Researcher: The target is a YcxB-like C-terminal domain-containing protein from Pseudoalteromonas: MTTEFIFSTRYVLDKTHFSECYDESVTTDTSIRAYYKSIGLVTSGVILIFSPIDKYLAWFILSLGVVEALSVYYNKAWWLMRQRLSKASGNTIQLMMNEEGIFVKSDFVDVKNLWTEINEIKQTKKGFLLKLNKSTNYISNRCLSEEAKHFIINKASN

The starting design is a 65-residue minibinder: EEEEEEEESKTRKIFKKILKKLLPKAIKKLKKYLEKNPYGGFFAGPDKEAQFLIALVITSYFFLA

Predicted structure:
Amino acid sequence: MTTEFIFSTRYVLDKTHFSECYDESVTTDTSIRAYYKSIGLVTSGVILIFSPIDKYLAWFILSLGVVEALSVYYNKAWWLMRQRLSKASGNTIQLMMNEEGIFVKSDFVDVKNLWTEINEIKQTKKGFLLKLNKSTNYISNRCLSEEAKHFIINKASN
Amino acid sequence: EEEEEEEESKTRKIFKKILKKLLPKAIKKLKKYLEKNPYGGFFAGPDKEAQFLIALVITSYFFLA
Repeated sequence: MTTEFIFSTRYVLDKTHFSECYDESVTTDTSIRAYYKSIGLVTSGVILIFSPIDKYLAWFILSLGVVEALSVYYNKAWWLMRQRLSKASGNTIQLMMNEEGIFVKSDFVDVKNLWTEINEIKQTKKGFLLKLNKSTNYISNRCLSEEAKHFIINKASN
Repeated sequence: EEEEEEEESKTRKIFKKILKKLLPKAIKKLKKYLEKNPYGGFFAGPDKEAQFLIALVITSYFFLA
């Protein structure tokens, strides 16, 4: 008797994938604390405008604070734009998993992650987050069979 | 007494020189963020470091133009 499991699927790195990845992984902070860098920079810039220092420097600091605040306010839009501008955007990913680990292949990458290398597997409403040492990866339920989902859940509990 | 009329121009030149050195380093670091995630650009700590680096690059680009 064997408990061998092999699963293979393909998906496209499109806007839907990136948007889902963001929604399942990022907790939006709407409090004033999210703006601490921008508040500090804008305040510093204003103070420098009233000082004898070169106004070029003062306006740089102020402008940096404003751009930072905009990036906090439009966090998802900024994040999505970065992903869509990357070379990875639009590519087809071939994902395979078995008892040893997860294998990801595309025209530009060939990556192997052993189950022992994955620090945490978190099930979300629409997929799974795989936390590695320096990265977190997202697999959507849209590309997974029910058997594959149960396999991942079993690896997460173990 | 004599005024230091050249000081602001000198300070601006030094600042621009610093920005010209920092901008390529910031761009290189952003490229590494974009290259690390084979699953779709998702990356541990996308987050506030990349956000600040983009703000720095955008602001520096406009001020050096």

Where do they meet?

Modeller: The binder's second and third helices lie against a largely hydrophobic helical surface running from target Y56 to R82. The loop between them reaches target strand residues V104, V109 and N137. Every structure and binding effect here is computed, not measured. Each candidate is compared with the template, the best design so far.

Researcher: Take F to Q at position 15 and Y to F at position 39. The first rests on target Y56, L57 and F60; the second touches target V104 and N137 and hydrogen-bonds to N113. How does predicted affinity compare?

Modeller: It falls short of the template. Binder Q15 hydrogen-bonds to the backbone of target L57 but leaves F60, and binder F39 trades its partners for target V111. Either loss could matter.

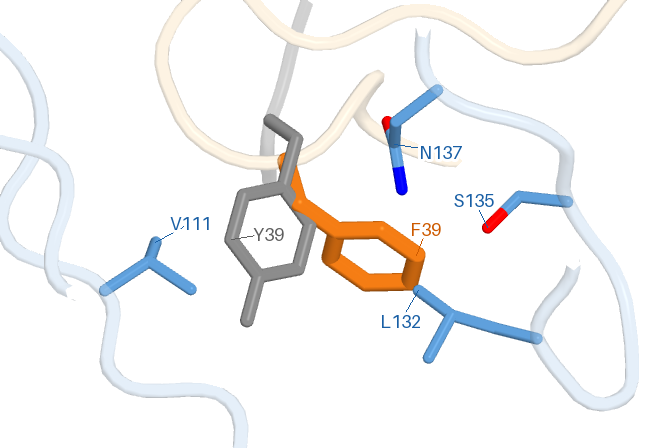
Y to F at position 39 near target V111 and N137, old binder overlaid on the new pose, with the old side chain gray, the new orange and target residues blue. In every panel, a dashed line is a polar contact in that particular model; the text follows the consensus of the predictions, so the two can differ.

Researcher: Rate A to P at position 44 with F to I at position 63. The alanine grazes target T136; the phenylalanine lies against target Y56, W59, F60 and S63.

Modeller: The pair badly hurts predicted binding, and no reliable pose emerges. Proline may constrain the loop, or isoleucine may cover the aromatic patch poorly.

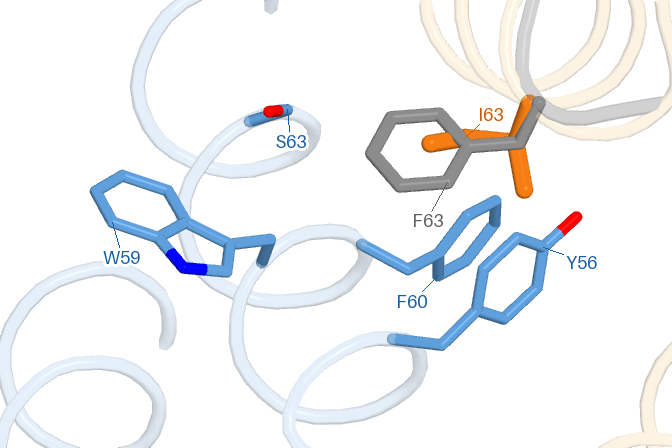
F to I at position 63, overlaid on the earlier pose, with target Y56, W59, F60 and S63.

Researcher: Is binding gained or reduced with Y to K at position 39, by target V104, and F to H at position 63, on that aromatic patch?

Modeller: Reduced, in the prediction, and the pose shifts. Binder K39 only brushes target V109. Binder H63 hydrogen-bonds to target S63 but stops packing on Y56. Both put polar groups in greasy surroundings, a plausible cost.

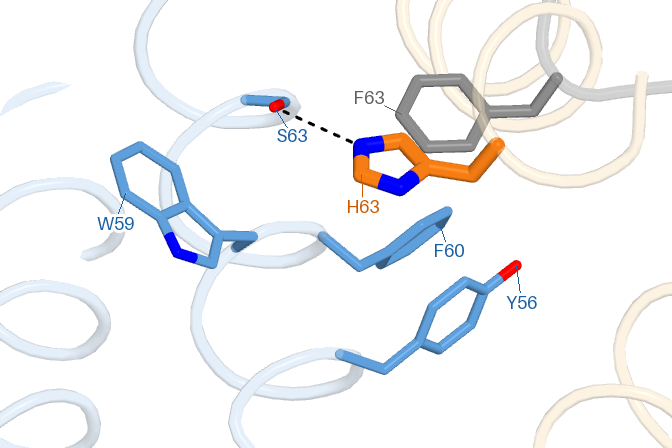
F to H at position 63 with target Y56, W59, F60 and S63.

Researcher: Would E to Y at position 8 with S to V at position 60 outcompete the template? The glutamate has no steady partner, and the serine skims target F60.

Modeller: Plausibly not; they are predicted to be evenly matched. Binder Y8 hydrogen-bonds to the backbone of target P52, and binder V60 meets target F60, but these additions may be too peripheral to count.

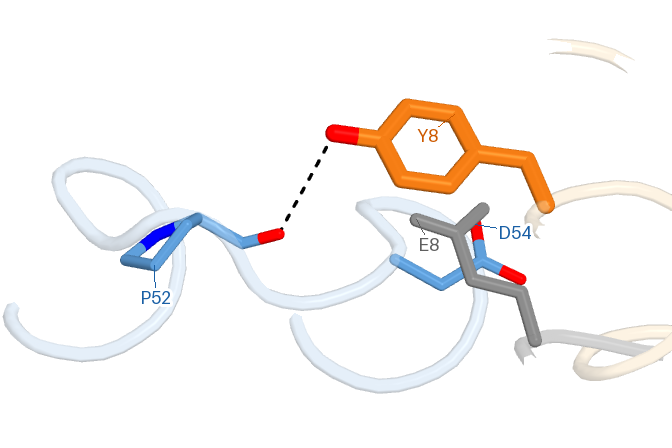
E to Y at position 8 with target P52 and D54.

Researcher: Is F to L at position 15 with F to W at position 42 a gain in affinity? The first lies on target Y56, L57 and F60, the second on C21 and N137.

Modeller: No, predicted affinity drops. Binder L15 keeps the same partners, while W42 leaves target C21 for V104. Binder Y39 loses target N137, so the larger ring may crowd the loop.

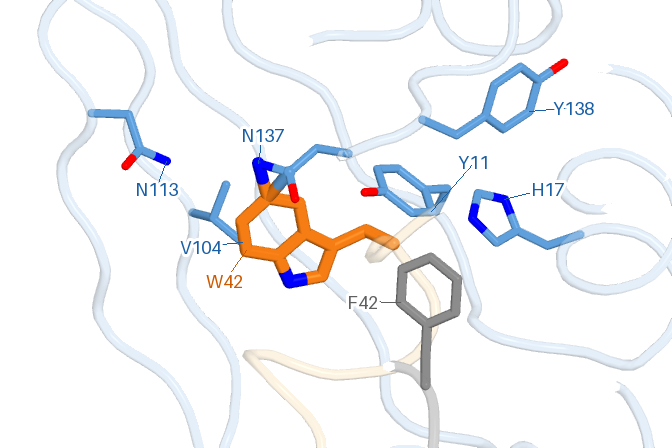
F to W at position 42, old binder overlaid on the new pose, with target V104 and N137.

Researcher: Are R to W at position 12 and F to R at position 63 likely to make it stickier? The arginine salt-bridges target D54 and touches Y56; the phenylalanine covers the aromatic patch.

Modeller: No, it is predicted to be less sticky. Binder W12 spreads onto target L57 and F60 but cannot form the salt bridge, and binder R63 retains only target F60. The added packing apparently cannot offset those losses.

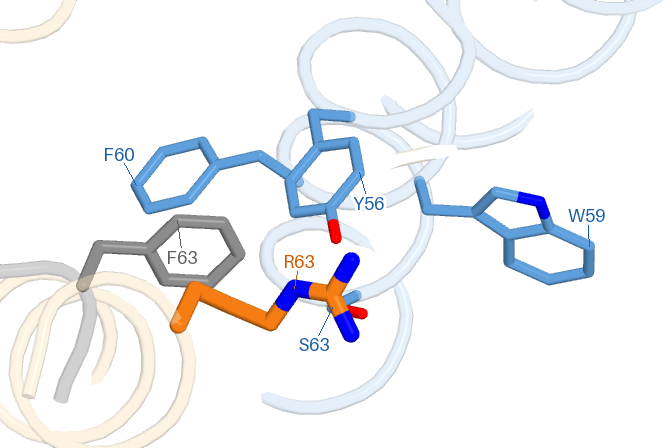
F to R at position 63 with target Y56, W59, F60 and S63.

Researcher: How does T to W at position 11 with T to F at position 59 compare? The first touches target L57, the second F60, S63 and L64.

Modeller: It falls far short in the prediction, with no trustworthy pose. Position 59 sits close against the target helix, so a ring may not fit, though the tryptophan could also be responsible.

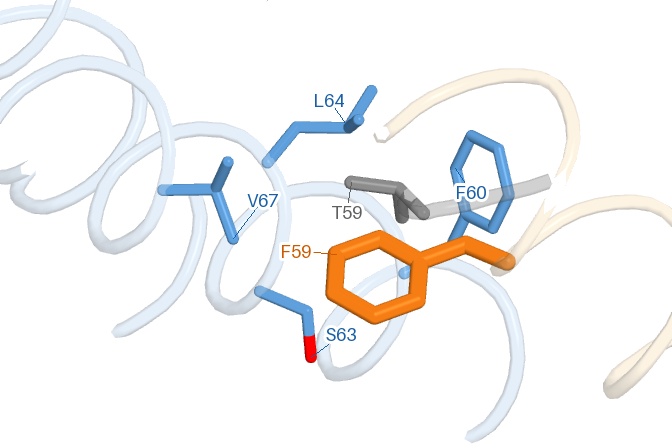
T to F at position 59 with target F60, S63, L64 and V67.

Researcher: Rate F to H at position 15, on target Y56, L57 and F60, with F to L at position 42, on C21 and N137.

Modeller: Neutral for predicted binding. Binder H15 hydrogen-bonds to target Y56 and still meets F60, while binder L42 keeps target N137. Target D54 loses its salt bridge but gains a hydrogen bond from binder T11, perhaps balancing things.

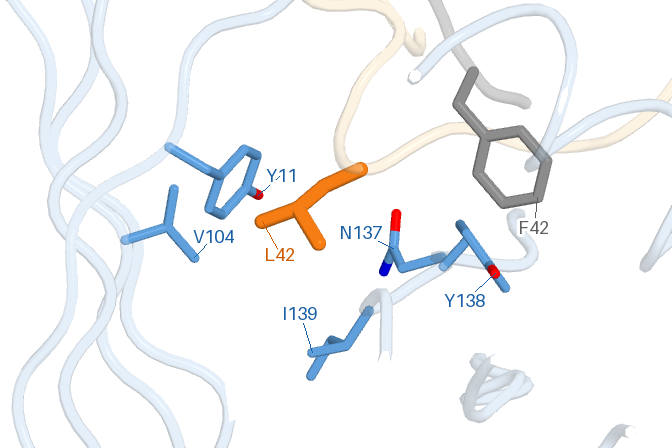
F to L at position 42, old binder overlaid on the new pose, with target V104 and N137.

Researcher: Is binding gained or reduced with S to Q at position 60, beside target F60, and F to D at position 63, on the aromatic patch?

Modeller: Sharply reduced, as modelled, and the binder finds no dependable pose. Burying a carboxylate among aromatic rings is probably costly, though the glutamine's share is unknown.

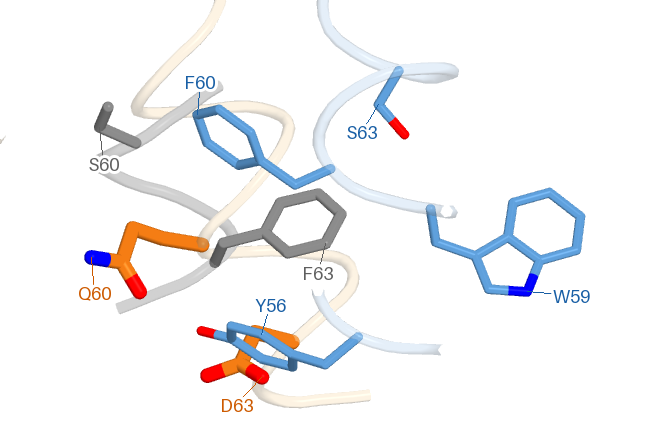
F to D at position 63 and S to Q at position 60, overlaid on the earlier pose, with target Y56, W59 and F60.

Researcher: Would E to D at position 35 with I to Q at position 54 outcompete the template? The glutamate has no steady partner; the isoleucine rests on target W78 and R82.

Modeller: Yes, it is predicted to, and it becomes the template. Binder Q54 keeps both contacts and adds hydrogen bonds to target R82 and the W78 backbone. Binder D35 reaches target K87, and binder D47 now salt-bridges target R82. This charged region seems to reward polar partners, though the credit cannot be divided.

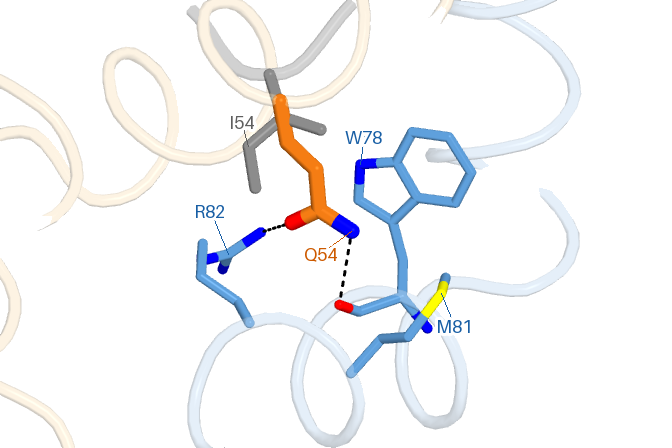
I to Q at position 54 with target W78, M81 and R82.

Researcher: Is Y to L at position 39 with F to N at position 43 a gain in affinity? The tyrosine touches target V104 and N137 and hydrogen-bonds to N113 and Y11; the phenylalanine grazes target S135 and T136.

Modeller: Yes, predicted affinity improves, and both changes join the template. Binder L39 gives up those hydrogen bonds but adds target I93, and binder G41's backbone bonds to target Q83. Binder N43 makes little contact. Leucine may fit this hollow better, or losing a little-used ring may help the loop settle.

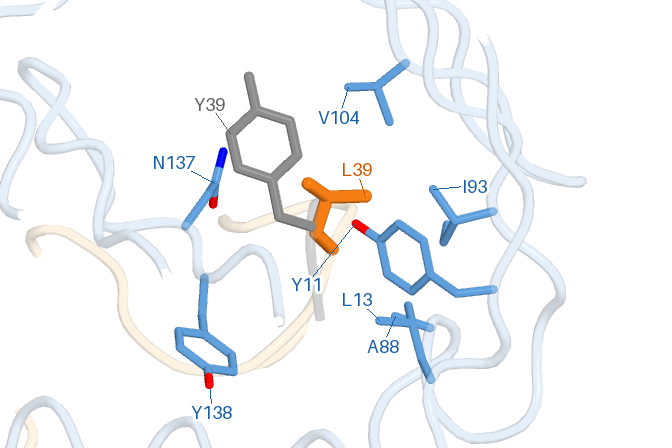
Y to L at position 39 with target I93, V104 and N137.

Researcher: Are R to Q at position 12 and T to V at position 59 likely to make it stickier? The arginine pairs with target D54; the threonine meets F60, S63 and L64.

Modeller: No, predicted binding is about unchanged. Binder Q12 keeps only target Y56, while binder V59, shaped much like threonine, adds target V67. The effects may be small or may cancel.

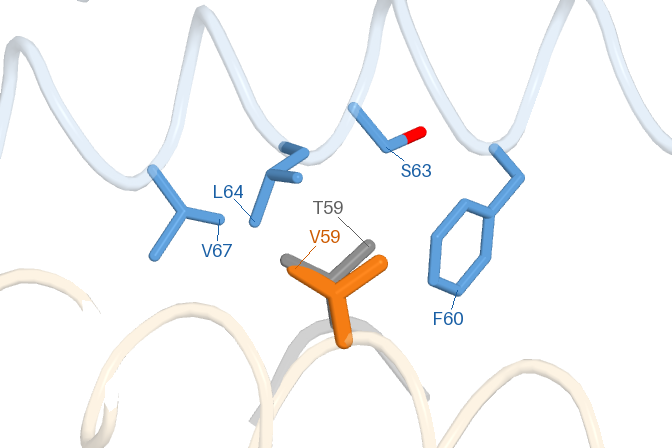
T to V at position 59 with target F60, S63, L64 and V67.

Researcher: How does R to Q at position 12, by target D54, compare when paired with A to K at position 55, on target V67?

Modeller: It is predicted to fall far below the template. Binder K55 salt-bridges target E68 and touches S71, yet the binder loop loses its hydrogen bonds to target N137 and Q83. Since Q12 was tolerated before, I suspect the lysine is too bulky.

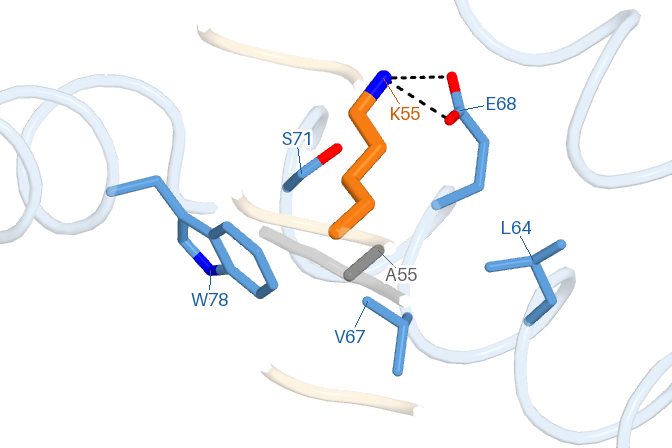
A to K at position 55 with target V67, E68 and S71.

Researcher: Rate L to I at position 39 with G to V at position 40. The leucine meets target I93, V104 and N137; the glycine lies lightly by F18, Q83, S86 and A88.

Modeller: The pair hurts predicted binding. Binder I39 keeps target V104 and finds V111 but loses I93 and N137, while binder V40 makes only glancing contacts. Adjacent beta-branched residues may distort the turn.

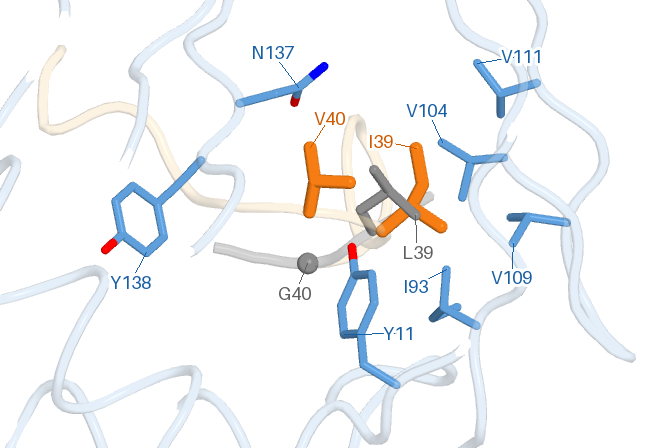
L to I at position 39 and G to V at position 40, with target I93, V104, V111 and N137.

Researcher: Is binding gained or reduced with T to V at position 59, on target F60, S63 and L64, and L to P at position 64, which skims target Y56?

Modeller: Reduced, by prediction. Binder V59 again adds target V67, and binder P64's backbone bonds to target Y56. The valine was tolerated earlier, so proline may be disturbing the helix end, though the local contacts don't explain the drop.

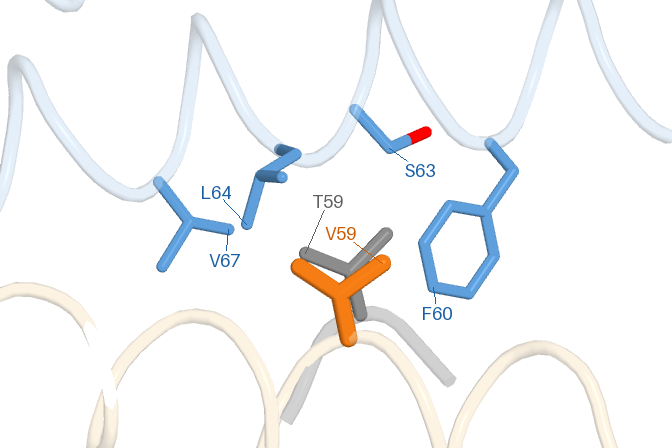
T to V at position 59 with target F60, S63, L64 and V67.

Researcher: Would G to L at position 40, near target Q83, with A to I at position 55, on target V67, outcompete the template?

Modeller: No, it is predicted to lose heavily. Binder L40 moves to target V104, N137 and Y138, and binder I55 adds target L64, E68 and S71. But binder K31, N37 and P38 lose contacts, suggesting that extra bulk displaces the loop.

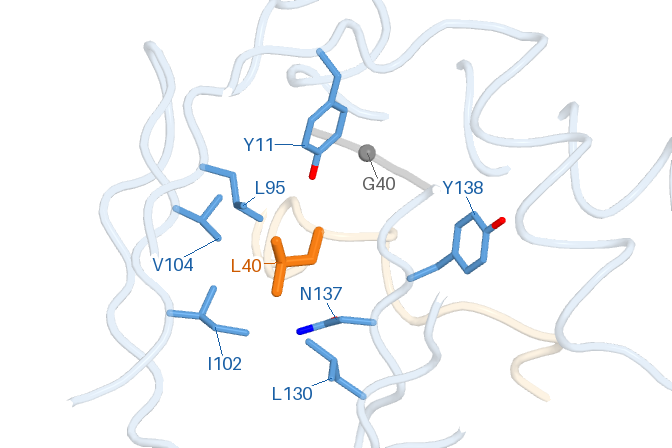
G to L at position 40, old binder overlaid on the new pose, with target V104, N137 and Y138.

Researcher: Is G to V at position 40, near target Q83, with F to L at position 63, on the aromatic patch, a gain in affinity?

Modeller: No, predicted affinity falls steeply. Binder V40 meets target H17, N137 and Y138, but the loop's bond to Q83 disappears. Binder L63 loses target W59 and S63. Both a shifted loop and poorer coverage could contribute.

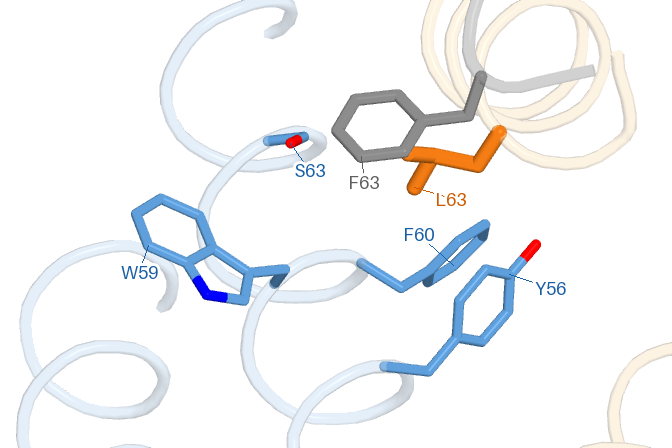
F to L at position 63 with target Y56, W59, F60 and S63.

Researcher: Which design is best overall?

Modeller: The one carrying D35, L39, N43 and Q54, predicted to bind far better than the start, with a confidently modelled interface: EEEEEEEESKTRKIFKKILKKLLPKAIKKLKKYLDKNPLGGFNAGPDKEAQFLQALVITSYFFLA

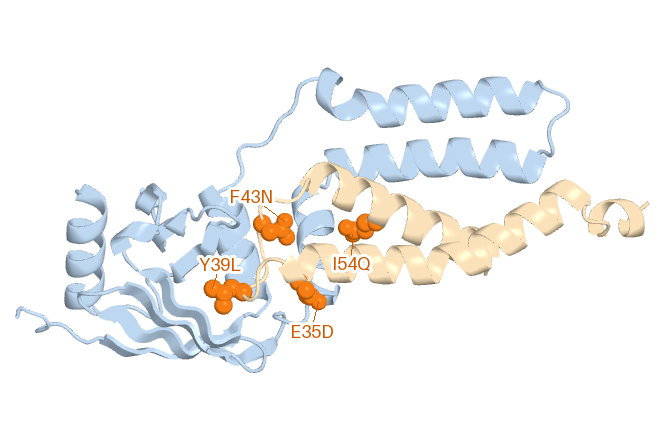
The final complex, target pale blue and binder pale orange, with changed side chains as orange spheres.

Researcher: What does this target want from a binder?

Modeller: The predictions favor phenylalanine at position 63 against target Y56, W59 and F60, supported by a ring at 15. They favor compact residues along the target helix, alanine at 55 and threonine or valine at 59. Around target R82 and K87 they favor polar partners: glutamine at 54 and aspartates at 35 and 47. In the loop they favor leucine at 39, reaching target I93 and V104, with glycine at 40 and asparagine at 43.

They disfavor replacing binder F63, enlarging positions 40 or 55, putting a ring at 59, and prolines at 44 or 64, even where new contacts appear. Because every change came paired, these single-position preferences remain inferences.